# Antibody Fv substitutions against a Verrucomicrobiota peptidase C-terminal domain protein

The target was a peptidase C-terminal archaeal/bacterial domain-containing protein from a Verrucomicrobiota bacterium, possibly represented here by a single domain. The site lay mostly on strands, along with a short stretch of loop.

Target sequence: MREDYWGGDLGSGEKKAVRQQLFKGNEYWFWLGTEVDKAKVSVHVYDSDGKLAEEPDSWEKGHFAAAHVIPKATGSYFIIVSVEQSPEERTHWALVYGFR

Starting Fv: VH: DVQLQESGPSLVKPSQTLSLTCSVTGDVDGIHIVSWIRKFPGNRLEYMGYVFDDGSTLYNPSLKSRISITRDTSKNQYYLDLNSVTTEDTATYYCANDSTDYWGQGTLVTVSA VL: DIVLTQSPATLSVTPGNSVSLSCRASQSVKNRLHWYQQKSHESPRLLIKAVSTRLSGIPSRFSGSGSGTDFTLSINSVETEDFGMYFCQQDLRLPATFGGGTKLEIK

In silico complex, binder last:
């Protein structure tokens, strides 16, 4: 029902890690968003050794951002969700992912 | 507002374990990622490692065999253990709320016989 | 590991003049290059995130530029409160790493 969905709130300038098992051979997209139009968010994905795992076509655009991941190895990955700037004291965010 | 304060011994003998505590007060709900950083004499800075909300850690490979970072969420405390220290571990040690880029004031630890 | 090399090690300047501090990476850090200031007896303070984005409250005389492996922090019309240490930091590969720093001092 919402097993491929995370949500929460973060203050301006705050970040949080989400952990997800990813499999070599799959292609993943993580999408981060908020309904706060003036907010600026970012999402970045790292492998278990701390190496950046996202592809160059990953993007950030205001209150939406996305990371494209083609894992080099099966394992746990850290998805770092950030509210970089926001007019709100607390900004509600949602992270979803898909794969093929 | 959130405040971080490092505490522990200021002098440790070689081969012993350096143990430090980071106490966090104030609005702790925004604390998701805590890190330990040290500054050597001569101004070189080194991230030592991170601990995340679920208790998982990511350590600097140069320290991986000697370092342990843990937490007690009921006390809002984070702990650094560094085993088998030498005089080269003399540094000012900081804990930081990496979620918001706030750092503690730092504590000087001298490793000397 | 990604090595960051800062130059010069020490930069002496008369207040009112402008300066540029260099940071070079051993391999591309893309735009994941940040600048910290540390004054005596203080903890480091983040000034500029992602090459060029000033944090709230940072004076406009601070600016950052560069890409890939070659980055510059510029301070236009240095003020007396600007003296201290400046570090670049990358977080493309974790744990983050810092450059060796540039000391900005009064001439």
């Amino acid at each position: 029902m919402r097993e491929d969905y995370w949500g929460g709130d973060l203050g301006s300038g705050e970040k949080k890690a989400v952990r997800q098992q990813l499999f070599k051979g799959n292609e993943y997209w993580f999408w981060l968003g908020t309904e706060v139009d003036k907010a600026k968010v970012s999402v970045h994905v790292y492998d278990s050794d701390g190496k950046l795992a996202e592809e160059p076509d990953s993007w950030e655009k205001g209150h939406f951002a996305a990371a494209h991941v083609i894992p080099k190895a099966t394992g746990s990955y850290f998805i770092i969700v950030s509210v970089e700037q926001s007019p709100e004291e607390r900004t509600h965010w949602a992270l979803v992912y898909g794969f093929r | 507002d959130v405040q971080l304060q490092e505490s522990g011994p200021s002098l440790v003998k070689p081969s012993q374990t350096l143990s430090l505590t980071c106490s966090v007060t104030g609005d702790v709900d925004g604390i998701h990622i805590v890190s330990w950083i040290r500054k050597f004499p001569g101004n070189r800075l080194e991230y030592m490692g991170y601990v995340f909300d679920d208790g998982s850690t990511l350590y600097n490979p140069s320290l991986k065999s000697r370092i342990s970072i843990t937490r007690d969420t009921s006390k809002n405390q984070y702990y650094l253990d560094l085993n088998s220290v030498t005089t080269e571990d003399t540094a000012t040690y900081y804990c930081a709320n990496d979620s918001t880029d706030y750092w503690g004031q730092g504590t000087l630890v001298t490793v000397s016989a | 590991d990604i090595v960051l090399t800062q130059s010069p090690a020490t930069l002496s300047v008369t207040p009112g003049n402008s300066v540029s501090l260099s940071c070079r990476a051993s391999q591309s850090v893309k735009n994941r290059l940040h600048w910290y200031q540390q004054k005596s007896h203080e903890s480091p303070r983040l000034l500029i995130k992602a090459v060029s984005t000033r944090l709230s409250g940072i004076p406009s005389r601070f600016s950052g530029s560069g890409s890939g492996t070659d980055f510059t922090l510029s301070i236009n019309s240095v003020e007396t409160e600007d003296f201290g240490m400046y570090f670049c930091q990358q977080d493309l590969r974790l744990p983050a790493t810092f450059g060796g720093g540039t000391k900005l001092e009064i001439k």

All structures and outcomes came from computational prediction, and none was measured. Numbering runs sequentially along each chain. Binder residues are marked VH or VL, and unmarked residues belong to the target. Each trial was compared with the reference, the best design up to that point, and its substitutions were kept only where stated.

## Trial 1: VL R93T

VL R93, in CDR-L3, sat near the similarly charged target K51. The R93T variant was predicted to associate more readily and became the reference. Threonine only grazed Y46 and G50, while VH L58 shifted from D49 to F78. Relief of charge repulsion was the likely benefit.

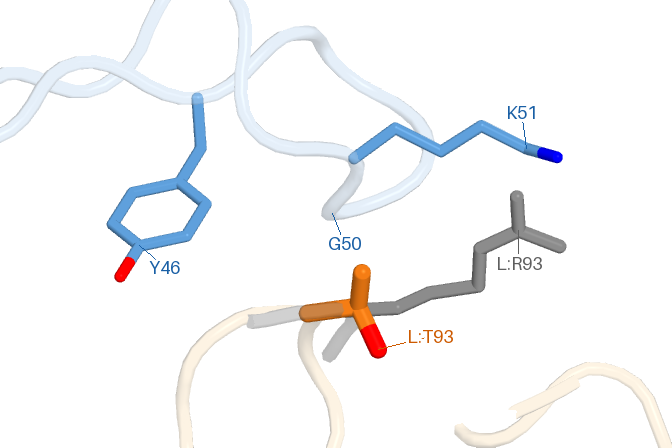
VL R93T near target Y46, G50 and K51, with the old side chain gray, the new one orange and target residues blue. Here and below, any dashes link polar atoms that lie close in one sampled model; the text goes by what most predictions agree on, which may be fewer bonds.

## Trial 2: VL L92V

VL L92, in CDR-L3, rested against target L52. Modelled engagement by the L92V variant was essentially unchanged. Valine still reached L52, so a shorter hydrophobic side chain seemed sufficient.

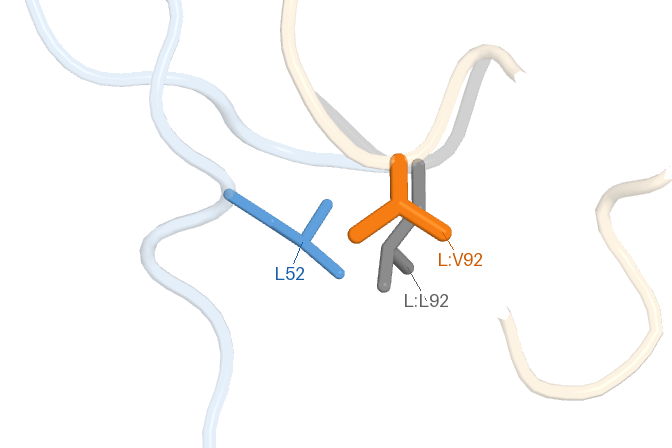
VL L92V beside target L52.

## Trial 3: VH S99H

VH S99, in CDR-H3, made a backbone-to-backbone hydrogen bond with target K15. Predicted recognition was poorer with S99H. Histidine merely brushed G13 and K15, the bond disappeared, and VH T100 left E14. The ring may have been too bulky for the loop to lie against this strand.

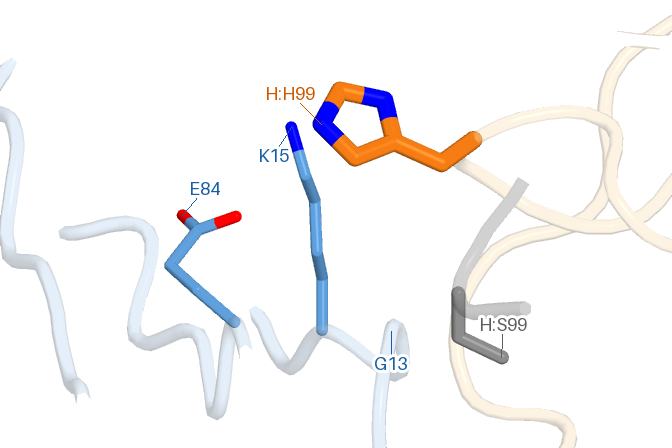
VH S99H near target G13, K15 and E84, with the old binder superimposed on the new pose.

## Trial 4: VH I33V

VH I33, in CDR-H1, lay against target K15 and K16. With I33V, the binder was expected to bind less tightly. Valine reached only K15, VH H32 moved from K16 to L10 and K15, and VH S99 lost its backbone bond. Isoleucine's extra carbon probably helped seat the loops against the lysines' aliphatic stems.

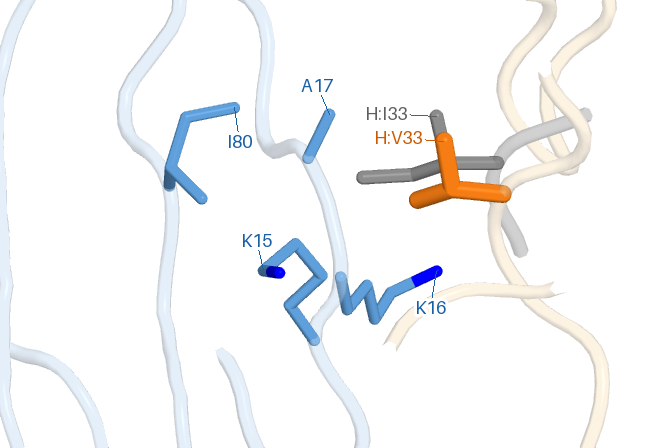
VH I33V among target K15, K16, A17 and I80.

## Trial 5: VL D91R

The backbone of VL D91, in CDR-L3, hydrogen-bonded to target Y46. D91R had little effect on predicted binding. That bond survived, but arginine brought positive charge near K15. A salt bridge from VH D98 to K15 and a hydrogen bond from VL K49 to the E84 backbone appeared, perhaps offsetting the repulsion.

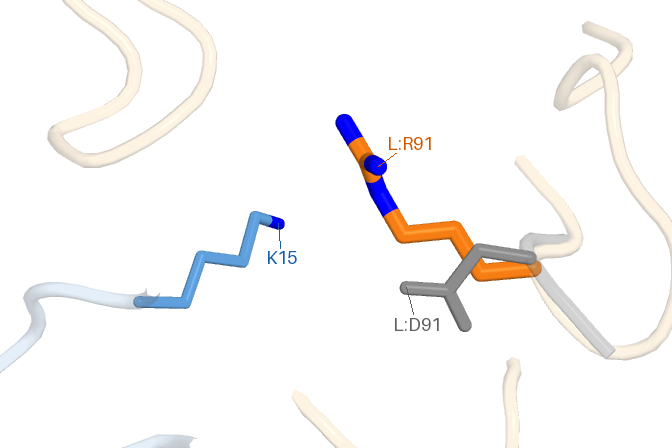
VL D91R near target K15.

## Trial 6: VH S56Y

VH S56, in CDR-H2, made only glancing contact with target R19 and F78. The S56Y variant was computed to associate about as readily as the reference. Tyrosine packed against both residues and VH L58 regained D49, so the contacts did not explain the lack of benefit.

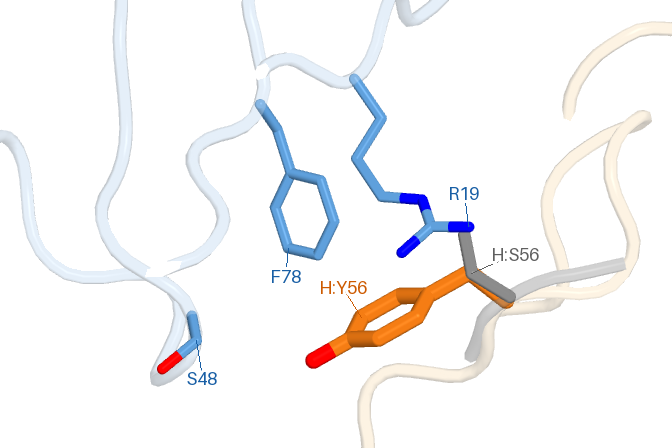
VH S56Y with target R19, S48 and F78.

## Trial 7: VL P95I

VL P95, in CDR-L3, had no stable contact with the target. Predicted engagement intensified with P95I, and this variant became the reference. Isoleucine made no lasting contact either, but neighbouring VL L94 now reached F78 and I80. VH S56 gained a hydrogen bond to R19, while the VH D54 salt bridge to R19 and the VL R32 hydrogen bond to H44 were lost. Removing proline's constraint may have let VL L94 settle onto the hydrophobic patch.

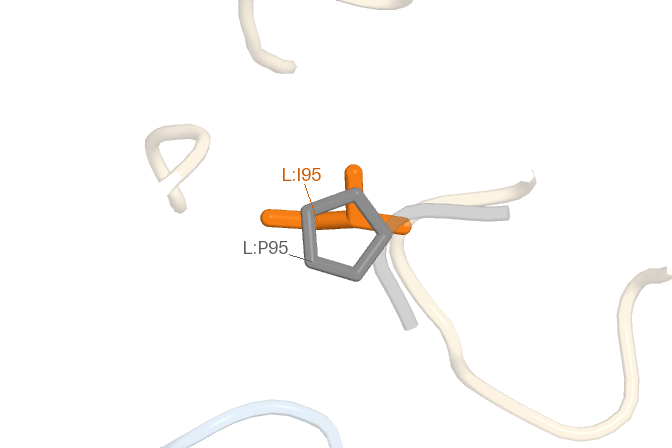
VL P95I, with no target residue near enough to draw.

## Trial 8: VH F52M + VL L94I

VH F52, in CDR-H2, contacted target A17 and F78. VL L94 lay against Y46, G50, F78 and I80 and shared a backbone hydrogen bond with G50. Modelled recognition by the double variant was far poorer.

Methionine kept phenylalanine's partners, but isoleucine lost F78 and the G50 bond. The hydrogen bonds from VH S56 to R19 and VL D91 to Y46 also went, although VL R32 regained H44. Branching next to the backbone may have distorted CDR-L3, or the aromatic ring may have been missed. Neither substitution was tested alone.

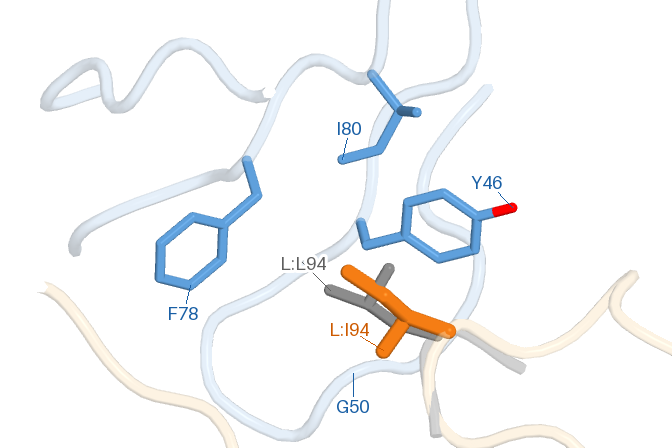
VL L94I with target Y46, G50, F78 and I80.

## Trial 9: VH T100H

VH T100, in CDR-H3, rested on target E14. T100H reduced predicted binding. Histidine found no stable partner, and VH I33 lost K15. A compact side chain probably fitted better against this strand.

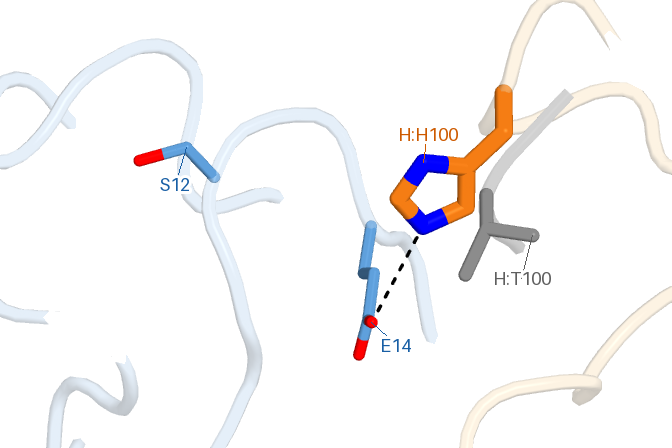
VH T100H near target S12 and E14.

## Trial 10: VH S99N

VH S99 hydrogen-bonded to the target K15 backbone, including through its own backbone. The S99N variant was predicted to associate about as readily as the reference. Asparagine held no lasting contact, and VH T100 left E14, much as with histidine. This time, however, VL D91 formed a salt bridge with K15 and VL R32 bonded to H44, which may have compensated.

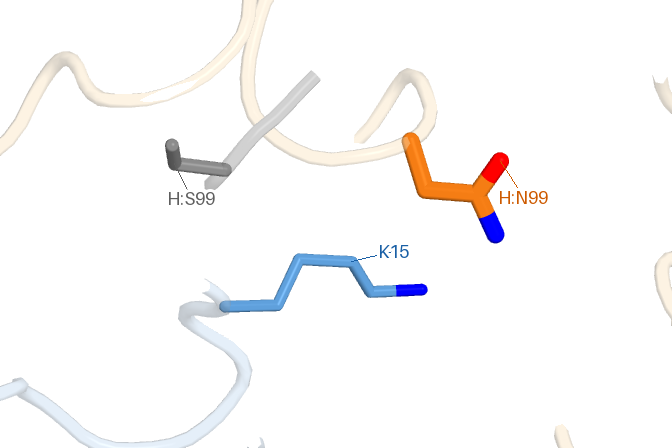
VH S99N near target K15, with the old binder superimposed on the new pose.

## Trial 11: VL L92V + VL T93N

VL L92 contacted target L52, while VL T93 grazed Y46 and G50. Computed engagement by the double variant strengthened, and it became the reference.

Asparagine packed against K51 and hydrogen-bonded to the L52 backbone, whereas valine only brushed Y46 and L52. VH L58 gained G50 and VL R32 bonded to H44, though VL D91 lost its bond to Y46. Because L92V alone had been neutral in an earlier reference, the likelier contributor was asparagine, whose amide could bond to the target loop without repelling K51.

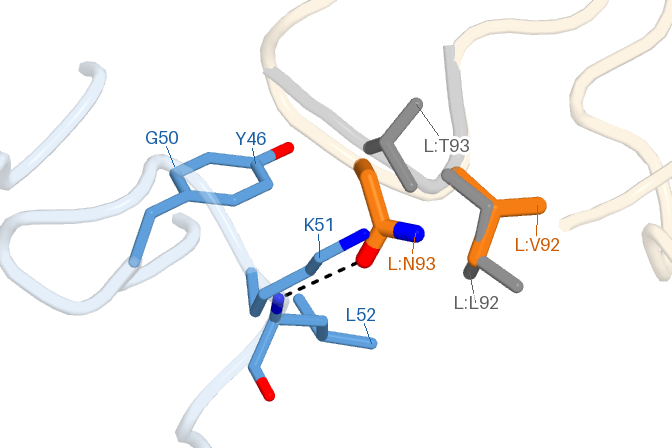
VL L92V + VL T93N beside target Y46, G50, K51 and L52.

## Trial 12: VH S56Y

In this reference, VH S56 hydrogen-bonded to target R19. Predicted recognition with S56Y was about equal. Tyrosine traded that bond for packing on R19 and F78, VH D54 recovered its R19 salt bridge, and VH L58 lost G50. The exchanges apparently balanced out.

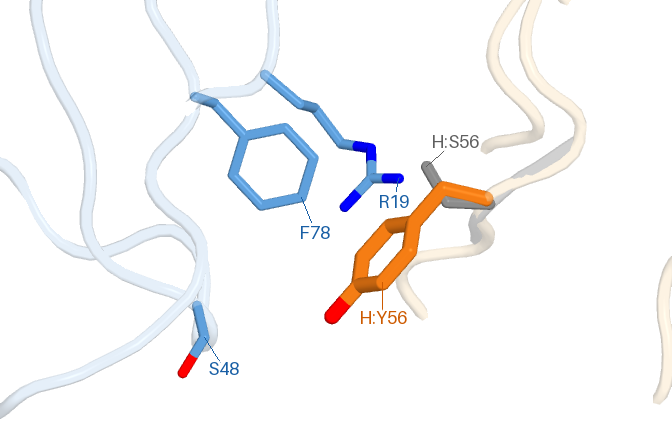
VH S56Y with target R19, S48 and F78.

## Trial 13: VH G30S + VH D101G

Neither VH G30 in CDR-H1 nor VH D101 in CDR-H3 touched the target consistently. With both substitutions, the binder was expected to bind about as tightly. Serine just reached E14 and glycine made no stable contact, suggesting that both positions were peripheral.

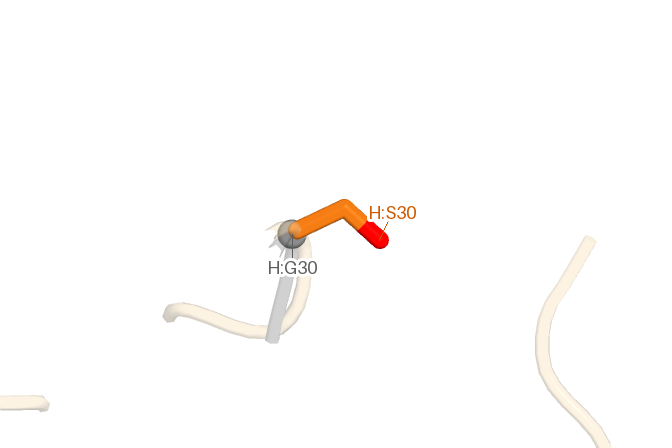
VH G30S, with no target residue near enough to draw.

## Trial 14: VH G30S

VH G30, which had no regular target partner, was replaced on its own. G30S left predicted binding about the same. Serine again skimmed E14, probably too lightly to matter.

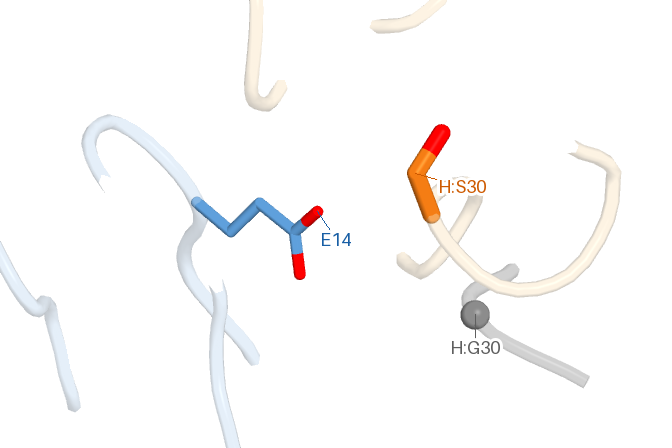
VH G30S near target E14.

## Trial 15: VH D54S + VH L58S

In CDR-H2, VH D54 grazed target R19, and VH L58 lay across D49, G50 and F78. The double variant was predicted to associate far less readily. VH S54 had no stable contact, and VH S58 only brushed G50. Losing leucine's hydrophobic cover was a plausible cause, but the loss of negative charge near R19 could also have contributed.

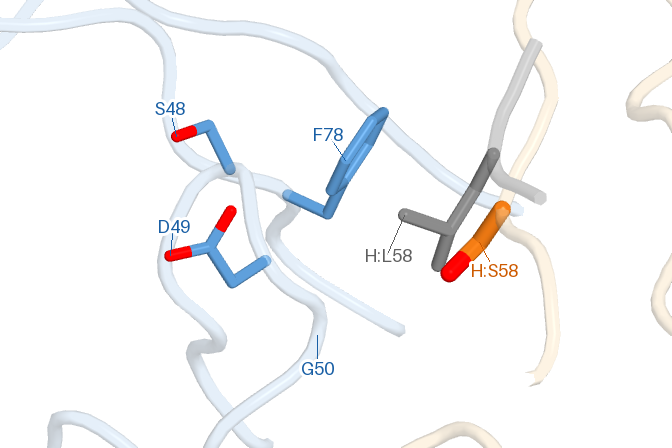
VH L58S with target S48, D49, G50 and F78.

## Trial 16: VH V28S

VH V28, in CDR-H1, made no sustained target contact. Modelled engagement remained about the same with V28S. Serine made none either, consistent with a position outside the interface.

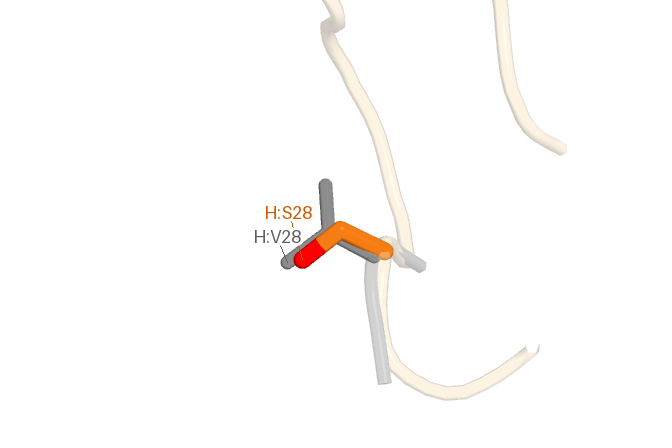
VH V28S, with no target residue near enough to draw.

## Trial 17: VH S56D + VH D98S

VH S56 hydrogen-bonded to target R19, and VH D98, in CDR-H3, formed a salt bridge with K15. Predicted recognition by the double variant roughly matched the reference. VH D56 packed against R19 and formed a salt bridge with it, while VH S98 made only faint contact with K15. The gained and lost charge pairs may have cancelled.

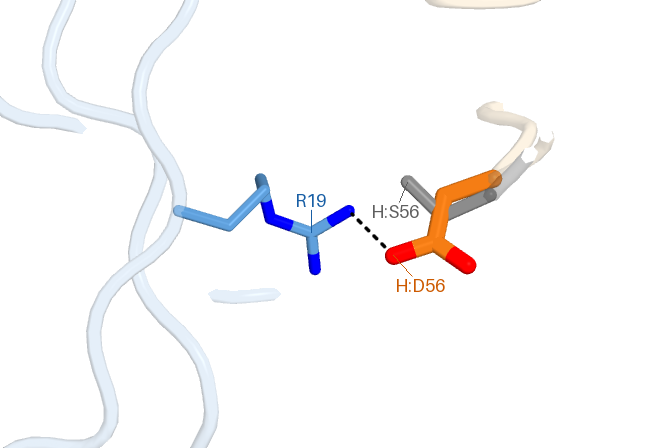
VH S56D beside target R19.

## Trial 18: VH L58N

VH L58 covered target D49, G50 and F78. With L58N, the binder was predicted to bind less tightly. Asparagine hydrogen-bonded to the S48 backbone but gave up leucine's packing, and VH D98 lost its K15 salt bridge. Together with the serine variant, this suggested that small polar side chains could not replace hydrophobic contact here.

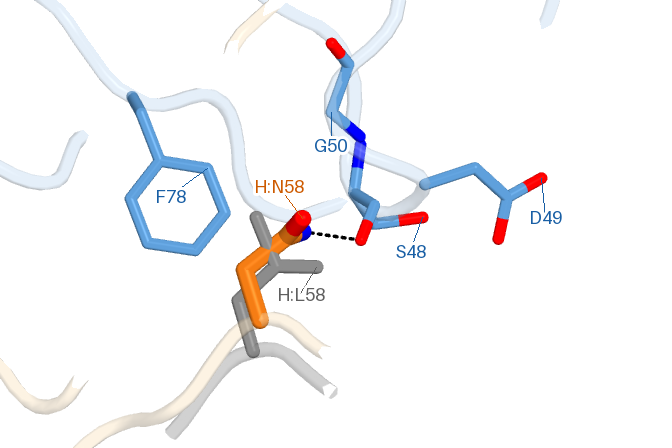
VH L58N with target S48, D49, G50 and F78.

## The final design

The best design came from trial 11 and carried VL L92V + VL R93N + VL P95I. It was predicted to bind far better than the starting Fv, and its interface was modelled with confidence.

Final Fv: VH: DVQLQESGPSLVKPSQTLSLTCSVTGDVDGIHIVSWIRKFPGNRLEYMGYVFDDGSTLYNPSLKSRISITRDTSKNQYYLDLNSVTTEDTATYYCANDSTDYWGQGTLVTVSA VL: DIVLTQSPATLSVTPGNSVSLSCRASQSVKNRLHWYQQKSHESPRLLIKAVSTRLSGIPSRFSGSGSGTDFTLSINSVETEDFGMYFCQQDVNLIATFGGGTKLEIK

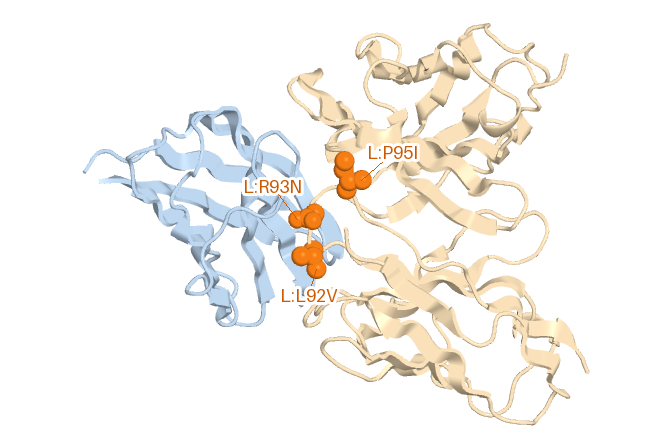
The final complex, with the target pale blue, the binder pale orange and side chains that differ from the start as orange spheres.

## What the target wants from a binder

The predictions favored hydrophobic cover around target F78, supplied by VH F52, VH L58 and VL L94. Beside the target loop, they favored an uncharged residue at VL 93, with asparagine reaching the L52 backbone, and isoleucine over proline at VL 95.

Along the E14 to K16 strand, they favored isoleucine at VH 33 and compact residues at VH 99 and VH 100. Polar contacts completed the modelled interface: VH D53 with K16, VH D98 with K15, VH S56 with R19, VL R32 with H44 and Y46, and VL K49 with E84. The substitutions tried at VH 28, VH 30, VH 56, VH 101, VL 91 and VL 92 were tolerated.

The predictions argued against positive charge beside K51, histidine at VH 99 or VH 100, shortening VH I33, small polar residues at VH 58, and the combination VH F52M + VL L94I.